Antibody mutations at the interface with DddL

The target is the putative dimethylsulfoniopropionate lyase DddL from Cereibacter sphaeroides.

Target sequence: MHSLSERVEQLRLNDCPDWLYLLHEFDALYRQGSDGGSRPIRTHRKRVRDSLALIVEANPAVNDRPPEVKPVTAHLGRALDLGERGAVQGMSRALARVAGRLTWEYGYEKVPKALARKYAYCEILGPRGPICAERLILGFVLFAPSTTYPQHSHKDIEESYISVAGAWSENDAAVHAPGSLILNRPGLEHRITTGDLSPCLLAYAWTGSEERLNQPGMKLSSPRKARIEKGI

Starting antibody Fv, with heavy (H:) and light (L:) chains each numbered sequentially: VH: EVQLVQSGAEVKKPGESLKISCKASGYSFTSYWINWVRQMPGKGLEWMGRIYPGDSDTYYAGKFKDQVTISADKSISTAYLQWSSLKASDTAMYYCARLYDSWGYFDYWGQGTLVTVSS VL: DIQMTQSPSSLSASVGDRVTITCRASQDISNYLNWYQQKPGKAPKLLIYDASNLETGVPSRFSGSGSGTDFTFTISSLQPEDIATYYCQQYDYRPYTFGQGTKVEIK

Computed backbone of the complex, before any changes:
């Protein structure tokens, strides 16, 4: 018993060139626009990139999860095609190489059935992702066309979204171009609305204390909590 | 311009209650954590706790839990630090400070409130 | 709680000298460390955030470096107005904790 468990070879990031390639594209995505933006955005980009560099250097464990699909994942092929034609095509190519290995899931225990058909996320790197990390969470969220998704960030976490493909707006504001970073301010509501003709693929990053990021049950904002926060 | 203006110095006796204030201006008071930091005479800085005024979520460092109360009144953009029964060991300078983001650094500080507790 | 240990506790140097202060965390805190300056009778002022980033309006003679457990703060050319106590502060884990401070004086 004991000797068998000690002989199991742990797969690590340097053994996984497709995962490593995807992480290099995350670094490139967060390096773009380094000419500035606001100070909060520059600080967040640096936090993501610095944390990612330390994680990659440590050659972390990789624990593959069984692939899992959701209804929205029928849109993934088209989203990747759109992304390959856009400003962040390297990311789309890198994601395509691992697309069949992704575990798509919902961030909440109680998701309205209508919304469940229109979105899902996958964690790439983090406490629960295939690439193990404790101080950073990276992943993707996929939306069907004509989706309205209410969300709310945690007060102890910074999170950002960068569009890889498709058009979306935040809190009924201006439409965001692929490659632009939106920083989700702590404790504020975000409502994501996607266009009618195309799916939307967002890359996301969470930075925060190790304590908060490793907390059991930590997930993206709840649709129910987000609705309450709109001051209705 | 962001400002944190604290209430004036206090001279108190042991056993008395006290509530000191930190009035914020120049930003959205409900969207940033307000922290309290103690500095005993001739000593360093100690983080006491914080409050998120938007929903009154509050965190205390262990040594200050049940020793003080942190509160806020968002209608007048003011945070408070309160003792129900002062001790001589509460003699210190008390600062309020704004947390820049959810878990970053203290970018703006109040001028401090000196509390002297003596018989 | 994460203990932050500064060294030295005080120092005296001449104008123009390079001054170095170290800060050691009791556990890995990545680069989640800030440096503050406190002049006598004043509130602390942020100089450096996230180990190495200079705050807006802070003179370039101030710098910081390090990650993990060992951090360094440097004044490349000490000026008379730099008389102060300097504090490191970690924010990786609550409660947030400060080093005990380093008092810098001019000879």
């Amino acid at each position: 018993m004991h000797s068998l468990s000690e002989r199991v070879e742990q797969l690590r990031l340097n053994d996984c060139p497709d995962w490593l390639y995807l992480l290099h594209e995350f670094d490139a995505l967060y390096r773009q626009g380094s000419d500035g933006g606001s100070r909060p955005i520059r600080t967040h980009r640096k936090r993501v990139r610095d944390s990612l560099a330390l994680i990659v250097e440590a050659n972390p464990a990789v624990n593959d999860r069984p692939p899992e699909v959701k209804p929205v994942t029928a849109h993934l092929g088209r989203a990747l095609d759109l992304g390959e034609r856009g400003a962040v095509q390297g990311m789309s190519r890198a994601l395509a190489r691992v697309a069949g290995r992704l575990t798509w899931e919902y961030g909440y225990e109680k998701v309205p059935k209508a919304l469940a058909r229109k979105y899902a996320y996958c964690e790439i790197l983090g406490p629960r992702g295939p690439i193990c990390a404790e101080r950073l969470i990276l992943g993707f969220v996929l939306f069907a066309p004509s989706t309205t998704y209410p969300q709310h960030s945690h007060k102890d976490i910074e999170e950002s979204y960068i569009s890889v493909a498709g058009a979306w707006s935040e809190n009924d504001a201006a439409v965001h171009a692929p490659g632009s970073l939106i920083l989700n301010r702590p404790g504020l509501e975000h409502r994501i609305t996607t266009g009618d003709l195309s799916p939307c693929l967002l890359a996301y990053a969470w930075t925060g204390s190790e304590e908060r990021l490793n907390q059991p049950g930590m997930k993206l904002s709840s649709p129910r909590k987000a609705r309450i926060e709109k001051g209705i | 311009e962001v400002q944190l203006v604290q209430s004036g110095a206090e001279v108190k006796k042991p056993g008395e209650s006290l509530k000191i204030s930190c009035k914020a201006s120049g930003y959205s008071f409900t969207s940033y954590w307000i922290n309290w930091v103690r500095q005993m005479p001739g000593k360093g800085l100690e983080w006491m706790g914080r409050i998120y005024p938007g929903d009154s979520d509050t965190y205390y460092a262990g040594k200050f839990k049940d020793q003080v109360t942190i509160s806020a009144d968002k209608s007048i953009s003011t945070a408070y630090l309160q003792w129900s029964s002062l001790k001589a060991s509460d003699t210190a300078m008390y600062y309020c400070a704004r947390l820049y983001d959810s878990w970053g650094y203290f970018d703006y500080w109040g001028q401090g409130t000196l509390v002297t507790v003596s018989s | 709680d994460i203990q932050m240990t500064q060294s030295p506790s005080s120092l005296s140097a001449s104008v123009g000298d390079r001054v170095t202060i170290t800060c050691r965390a009791s556990q890995d805190i990545s680069n989640y460390l800030n440096w503050y300056q406190q002049k006598p009778g004043k509130a602390p002022k942020l100089l450096i955030y996230d180990a190495s980033n200079l705050e807006t309006g802070v003179p370039s003679r101030f710098s910081g470096s390090g990650s993990g457990t060992d951090f360094t703060f440097t004044i490349s050319s000490l000026q008379p107005e730099d008389i102060a106590t300097y504090y490191c502060q970690q924010y990786d884990y609550r409660p947030y904790t400060f080093g005990q401070g380093t008092k810098v004086e001019i000879k």

None of these antibodies has been made or assayed, and every structure and effect on binding is a computed prediction.

1. What does H:p.Tyr59Asn + L:p.Tyr93Asn + L:p.Tyr96Trp do to the starting antibody? Predicted affinity stays just as poor. Tyrosines in CDR-H2 and CDR-L3 give way to small amides, and another in CDR-L3 becomes a larger aromatic. Neither antibody can be placed reliably on the target, so there are no contacts to compare. The starting antibody remains the template, the best design so far and the one on which mutations are made.

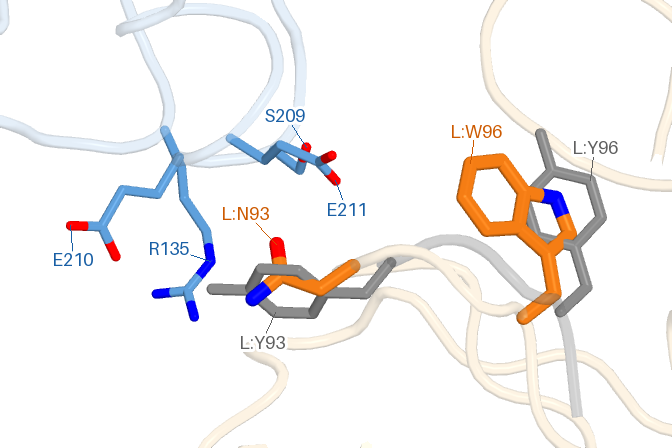
L:p.Tyr93Asn + L:p.Tyr96Trp, with old side chains in gray, new ones in orange, and target Arg135, Ser209, Glu210 and Glu211 in blue. The close-ups each come from a single predicted structure, whose polar contacts are dashed; the text goes by what most predictions agree on, which may be fewer bonds.

2. How does H:p.Asp55Trp + L:p.Tyr32Asp + L:p.Glu55Trp fare? It leaves predicted affinity as low as the template's. Tryptophans replace acidic residues in CDR-H2 and CDR-L2, while CDR-L1 trades a ring for an acid. The added aromatic surface brings no dependable binding position, and the mutations are dropped.

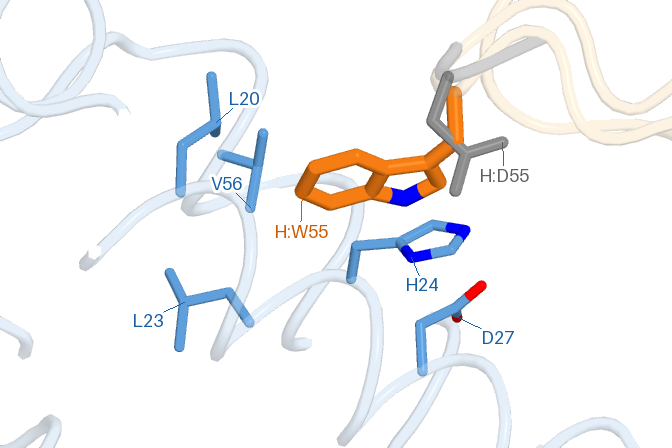
H:p.Asp55Trp, with the old binder laid onto the new pose, and target Leu20, Leu23, His24, Asp27 and Val56.

3. What follows from H:p.Tyr59Asn + H:p.Ser102His + L:p.Tyr93Lys? Predicted affinity is far higher, and the antibody now takes up a defined position. In CDR-H3, H:His102 hydrogen-bonds to the backbone of target His154 and Asn184, and rests against the target's His154 to Glu158 stretch and Pro186. In CDR-L3, L:Lys93 forms a salt bridge with Glu210 on a target helix. H:Asn59 makes no lasting contact. A polar ring that meets exposed backbone and a positive charge that meets an acid are both plausible causes, but the mutations arrive together and none can take the credit alone. This mutant becomes the template.

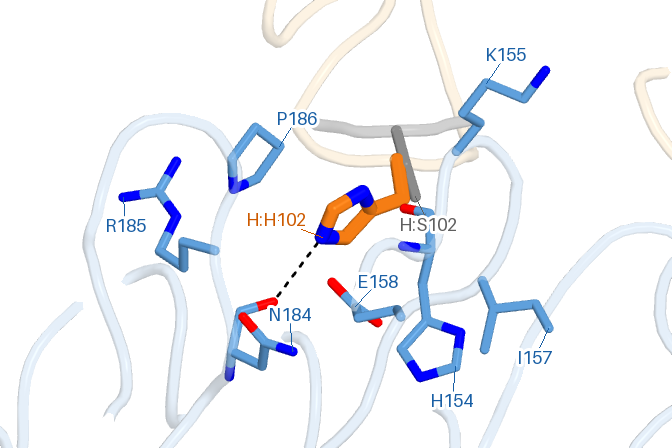
H:p.Ser102His with target His154, Lys155, Ile157, Glu158, Asn184 and Pro186.

4. What happens with H:p.His102Tyr + L:p.Lys93Asn? The mutant has far lower predicted affinity and no longer docks convincingly. The template's backbone hydrogen bonds from H:His102 and its salt bridge to target Glu210 depend on the very side chains replaced. Tyrosine may be too long to fit beside the target backbone, and asparagine has no charge to offer the glutamate, but the two effects cannot be separated here. The template is kept.

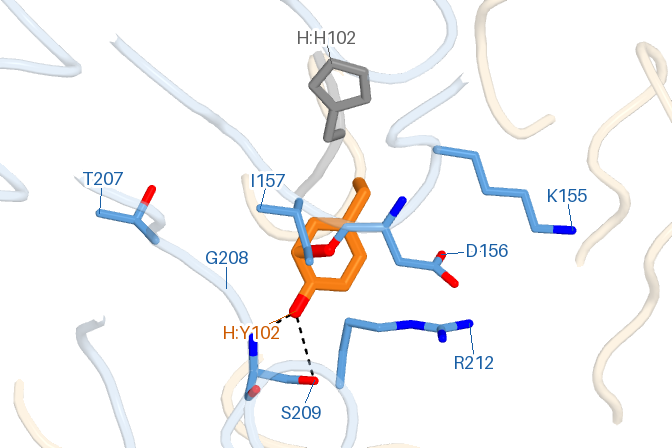
H:p.His102Tyr with target Lys155 to Ile157, Thr207 to Ser209, and Arg212.

5. Where does H:p.His102Ser + L:p.Asn31Tyr + L:p.Lys93Asn leave the antibody? Predicted affinity is about the same. H:Ser102 hydrogen-bonds to the backbone of target His154 and Ile157, though it covers less surface than histidine does. L:Asn93 gives up the salt bridge and only grazes target Glu210 and Glu211. In CDR-L1, where L:Asn31 hardly reaches target Asp50, L:Tyr31 lies along the target helix at Arg47, Asp50, Ser51 and Leu54, hydrogen-bonding to Ser51 and the Arg47 backbone. Gains on this helix may offset the losses elsewhere. The template does not change.

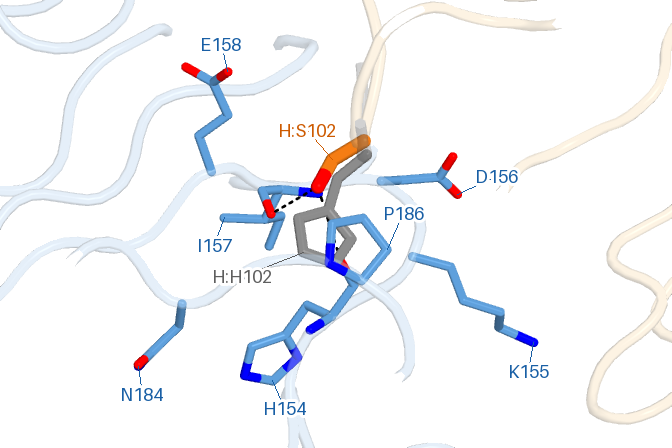
H:p.His102Ser with target His154 to Glu158, Asn184 and Pro186.

6. What is the effect of H:p.Asp57Glu + H:p.Trp103Asn + L:p.Ser30Trp? There is little change in predicted affinity. H:Glu57 keeps the salt bridge to target Lys155. H:Trp103 covers target Thr207 to Ser209 and bonds through its backbone to target Arg47, whereas the smaller H:Asn103 meets only Gly208. H:Asp101 also loses its salt bridge to target Arg185. Meanwhile L:Trp30 extends the serine's contact with target Arg135 to the hydrophobic Leu54 and Ile55. Packing gained in one place may balance packing lost in another, and none of these mutations is carried forward.

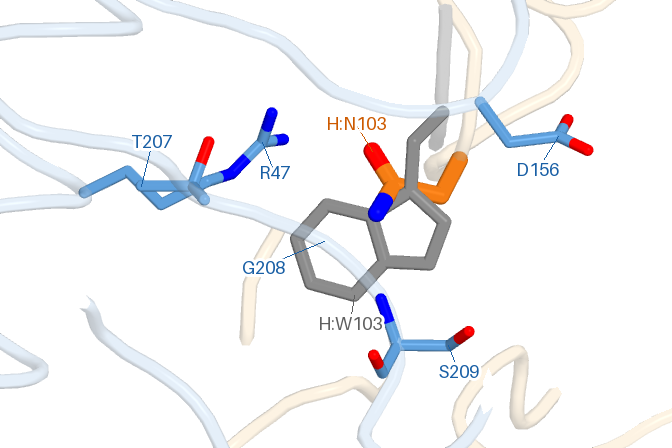
H:p.Trp103Asn with target Arg47, Asp156 and Thr207 to Ser209.

7. How does L:p.Asn31Tyr + L:p.Asn53Tyr compare with the template? Its predicted affinity is far lower. In the template, L:Asn31 brushes target Asp50 and L:Asn53, in CDR-L2, rests on target Lys46, but the mutant has no trustworthy placement. Because mutant 5 accommodates L:Tyr31, suspicion falls on L:Tyr53 or on the pairing of the two rings, although no contacts are available to explain the loss. The template stands.

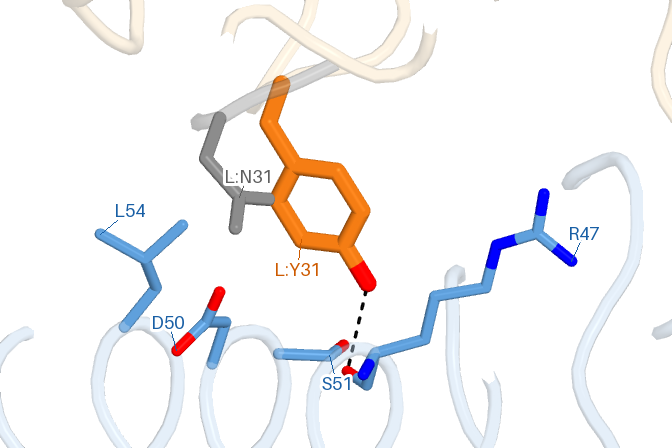
L:p.Asn31Tyr with target Arg47, Asp50, Ser51 and Leu54.

8. What comes of H:p.His102Asn + L:p.Asn31Tyr + L:p.Asn53Arg? The result is a far higher predicted affinity. H:Asn102 keeps a hydrogen bond to the backbone of target His154, bonds to that of Ile157 in place of Asn184, and pairs its own backbone with that of Asp156. L:Tyr31 turns a glancing contact into packing on target Arg47, Asp50 and Ser51, with the same hydrogen bonds as in mutant 5. L:Arg53 lies against target Lys46, as the asparagine does. A compact amide suited to backbone bonding and a ring laid on the helix probably both help, though their shares are unknown. The mutant becomes the template, even with L:Lys93 now near the like charge of target Arg135.

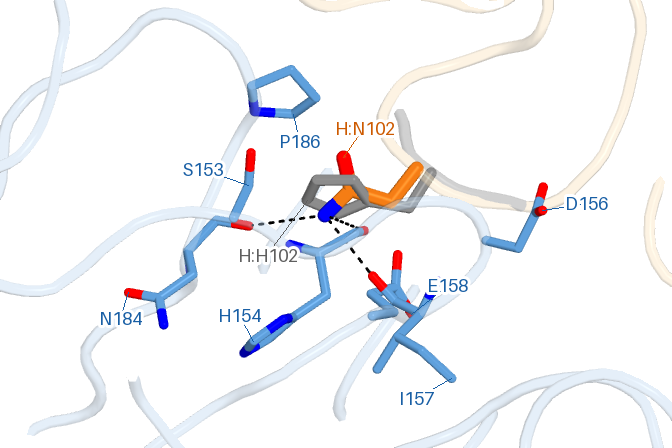
H:p.His102Asn with target His154, Asp156, Ile157, Glu158, Asn184 and Pro186.

9. What does H:p.Asn102Ser do on its own? Predicted affinity is lower. Serine touches target Asp156, Ile157 and Pro186 and bonds to the Glu158 backbone, but the asparagine's hydrogen bonds with His154, Asp156 and Ile157 are gone. H:Ser31, H:Tyr32 and H:Asp101 also lose their packing against target Pro186, while other heavy-chain residues gain contact with target Lys155. This single change suggests that the reach and bonding pattern of the amide seat the heavy chain better than a short hydroxyl can. The template keeps H:Asn102.

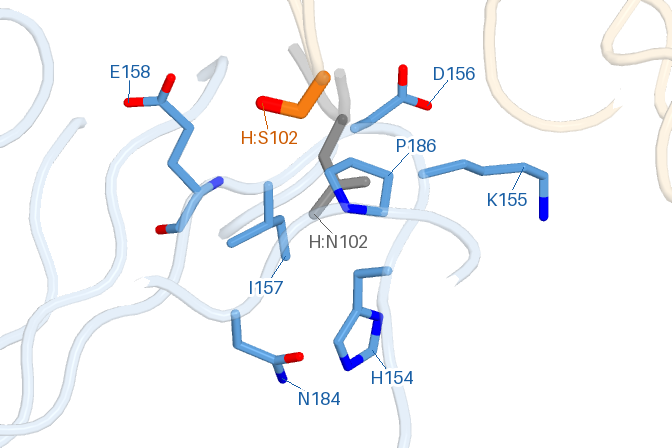
H:p.Asn102Ser with target His154 to Glu158, Asn184 and Pro186.

10. How does the antibody respond to L:p.Ser30Tyr + L:p.Arg53Tyr + L:p.Lys93Asn? Predicted affinity is probably lower. L:Tyr30 reaches beyond target Arg135 to Leu54 and Ile55, and L:Tyr53 adds a hydrogen bond to the existing contact with target Lys46, so a tyrosine here does not always prevent docking. L:Asn93 escapes the like charge of target Arg135 but loses the salt bridge to Glu210. That loss may outweigh the new contacts, though a cost from either tyrosine cannot be excluded. The template is retained.

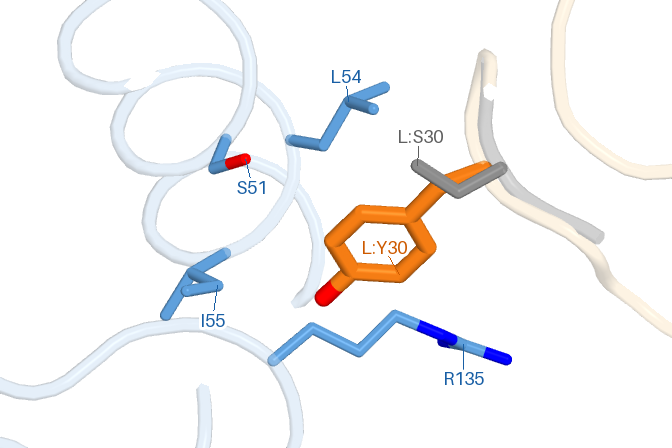
L:p.Ser30Tyr with target Ser51, Leu54, Ile55 and Arg135.

11. What about H:p.Tyr32Leu, in CDR-H1? Predicted affinity holds roughly level. Leucine sits against target Pro186 just as tyrosine does, which suggests that this contact needs nonpolar surface more than a ring or a hydroxyl. Elsewhere, H:Asn102 gains a hydrogen bond to the backbone of target Asp156, and H:Trp103 loses its bond to target Arg47. The template keeps its tyrosine.

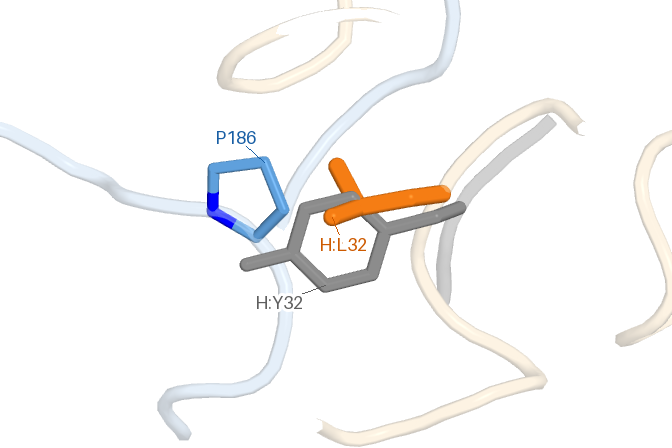
H:p.Tyr32Leu with target Pro186.

12. What does L:p.Ser30Trp do by itself? It gives a higher predicted affinity. Serine contacts only target Arg135, while tryptophan keeps that contact and spreads across target Ser51, Leu54 and Ile55. L:Tyr32 loses its packing against Arg135. The likely source of the gain is the broad indole covering hydrophobic side chains on the helix, a benefit that the accompanying mutations may mask in mutant 6. L:Trp30 joins the template.

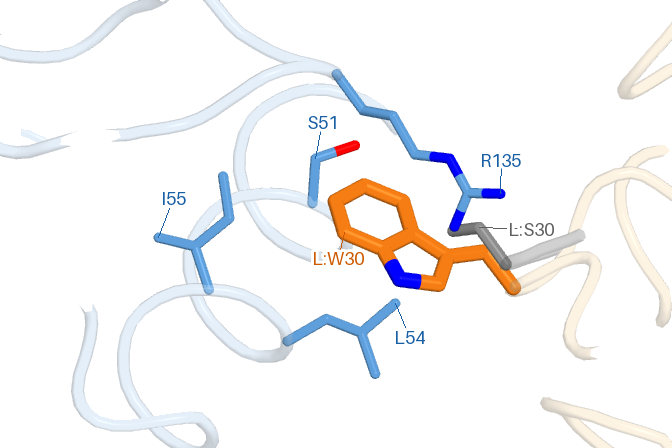
L:p.Ser30Trp with target Ser51, Leu54, Ile55 and Arg135.

13. How does L:p.Arg53Asn + L:p.Lys93Asn + L:p.Tyr96Trp turn out? Predicted affinity is lower than the template's. L:Asn53 still meets target Lys46, and neither aromatic at L:96 holds a contact with the target. L:Asn93 loses the salt bridge to target Glu210 and finds no stable replacement. The backbone pairing of H:Asn102 with target Asp156 also disappears, as does the hydrogen bond from L:Tyr49 to target Arg39. The missing charge pair is a reasonable explanation, but the other mutations may act indirectly. All three are discarded.

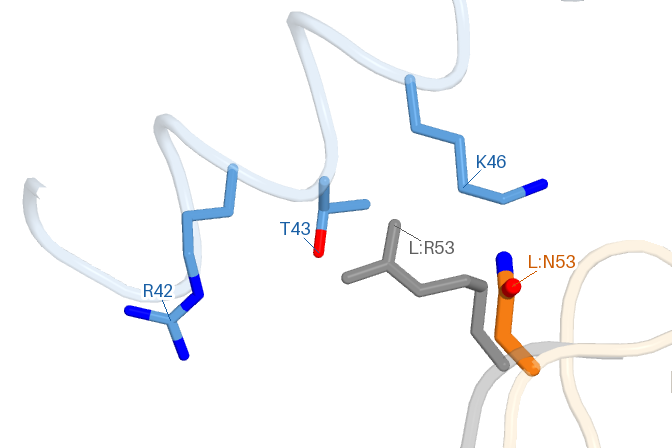
L:p.Arg53Asn with target Arg42, Thr43 and Lys46.

14. What results from H:p.Arg98Lys + L:p.Lys93Asn + L:p.Tyr96Trp? This mutant has a lower predicted affinity. Neither H:98, at the base of CDR-H3, nor L:96 engages the target steadily before or after the change. L:Asn93 trades the salt bridge for faint contact with target Glu210 and Glu211. Hydrogen bonds from H:Asn102, H:Trp103 and L:Thr56 to target Asp156, Arg47 and Arg39, respectively, are lost too. Mutants 13 and 14 share both CDR-L3 mutations, so the lost charge, the added bulk at L:96, or both could be responsible. The template is unchanged.

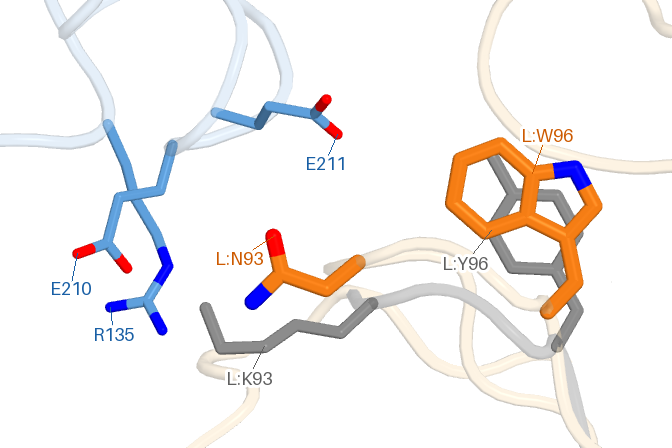
L:p.Lys93Asn + L:p.Tyr96Trp with target Arg135, Glu210 and Glu211.

The best design overall is mutant 12, with a confidently modelled interface and far higher predicted affinity than the starting antibody. Relative to the start, it carries H:p.Tyr59Asn + H:p.Ser102Asn + L:p.Ser30Trp + L:p.Asn31Tyr + L:p.Asn53Arg + L:p.Tyr93Lys.

Its sequence: VH: EVQLVQSGAEVKKPGESLKISCKASGYSFTSYWINWVRQMPGKGLEWMGRIYPGDSDTNYAGKFKDQVTISADKSISTAYLQWSSLKASDTAMYYCARLYDNWGYFDYWGQGTLVTVSS VL: DIQMTQSPSSLSASVGDRVTITCRASQDIWYYLNWYQQKPGKAPKLLIYDASRLETGVPSRFSGSGSGTDFTFTISSLQPEDIATYYCQQYDKRPYTFGQGTKVEIK

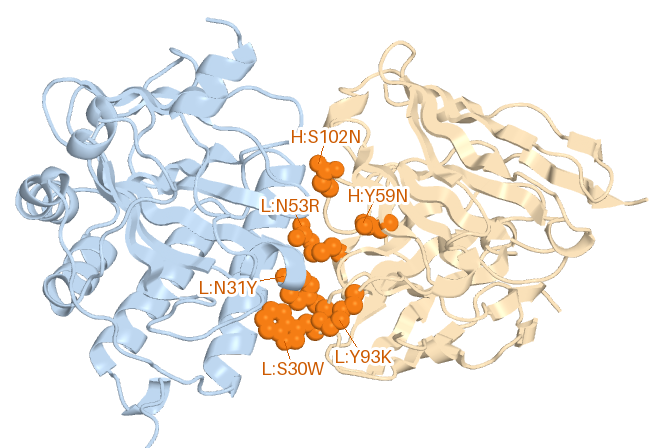
The whole final complex, with the target in pale blue, the binder in pale orange and side chains that differ from the start as orange spheres.

For this target, the predictions favor a compact polar residue at H:102 that can hydrogen-bond with the target backbone around His154 to Ile157, and asparagine does better there than serine. They favor large aromatics along the target's Arg47 to Ile55 helix: tryptophan at L:30, supported by a single mutation, and tyrosine at L:31, supported only in combinations. They also appear to favor lysine at L:93 opposite target Glu210, although that position is never changed alone. At H:32, either tyrosine or leucine serves against target Pro186.

Complementary charges surround these positions in the model. H:Asp55 and H:Asp57 meet target Lys155, H:Arg50 meets target Asp156, and H:Asp101 meets target Arg185. L:Glu55, L:Asp50 and L:Asp92 pair with target Arg39, Arg47 and Arg135, respectively, and L:Arg94 with target Glu211. H:Trp103 adds packing on target Gly208 and Ser209.

The predictions argue against combining asparagine at L:93 with tyrosine at H:102 or tryptophan at L:96, and they give reason for caution about tyrosines at both L:31 and L:53. Extra aromatic bulk is most clearly favored where it covers hydrophobic target residues such as Leu54 and Ile55.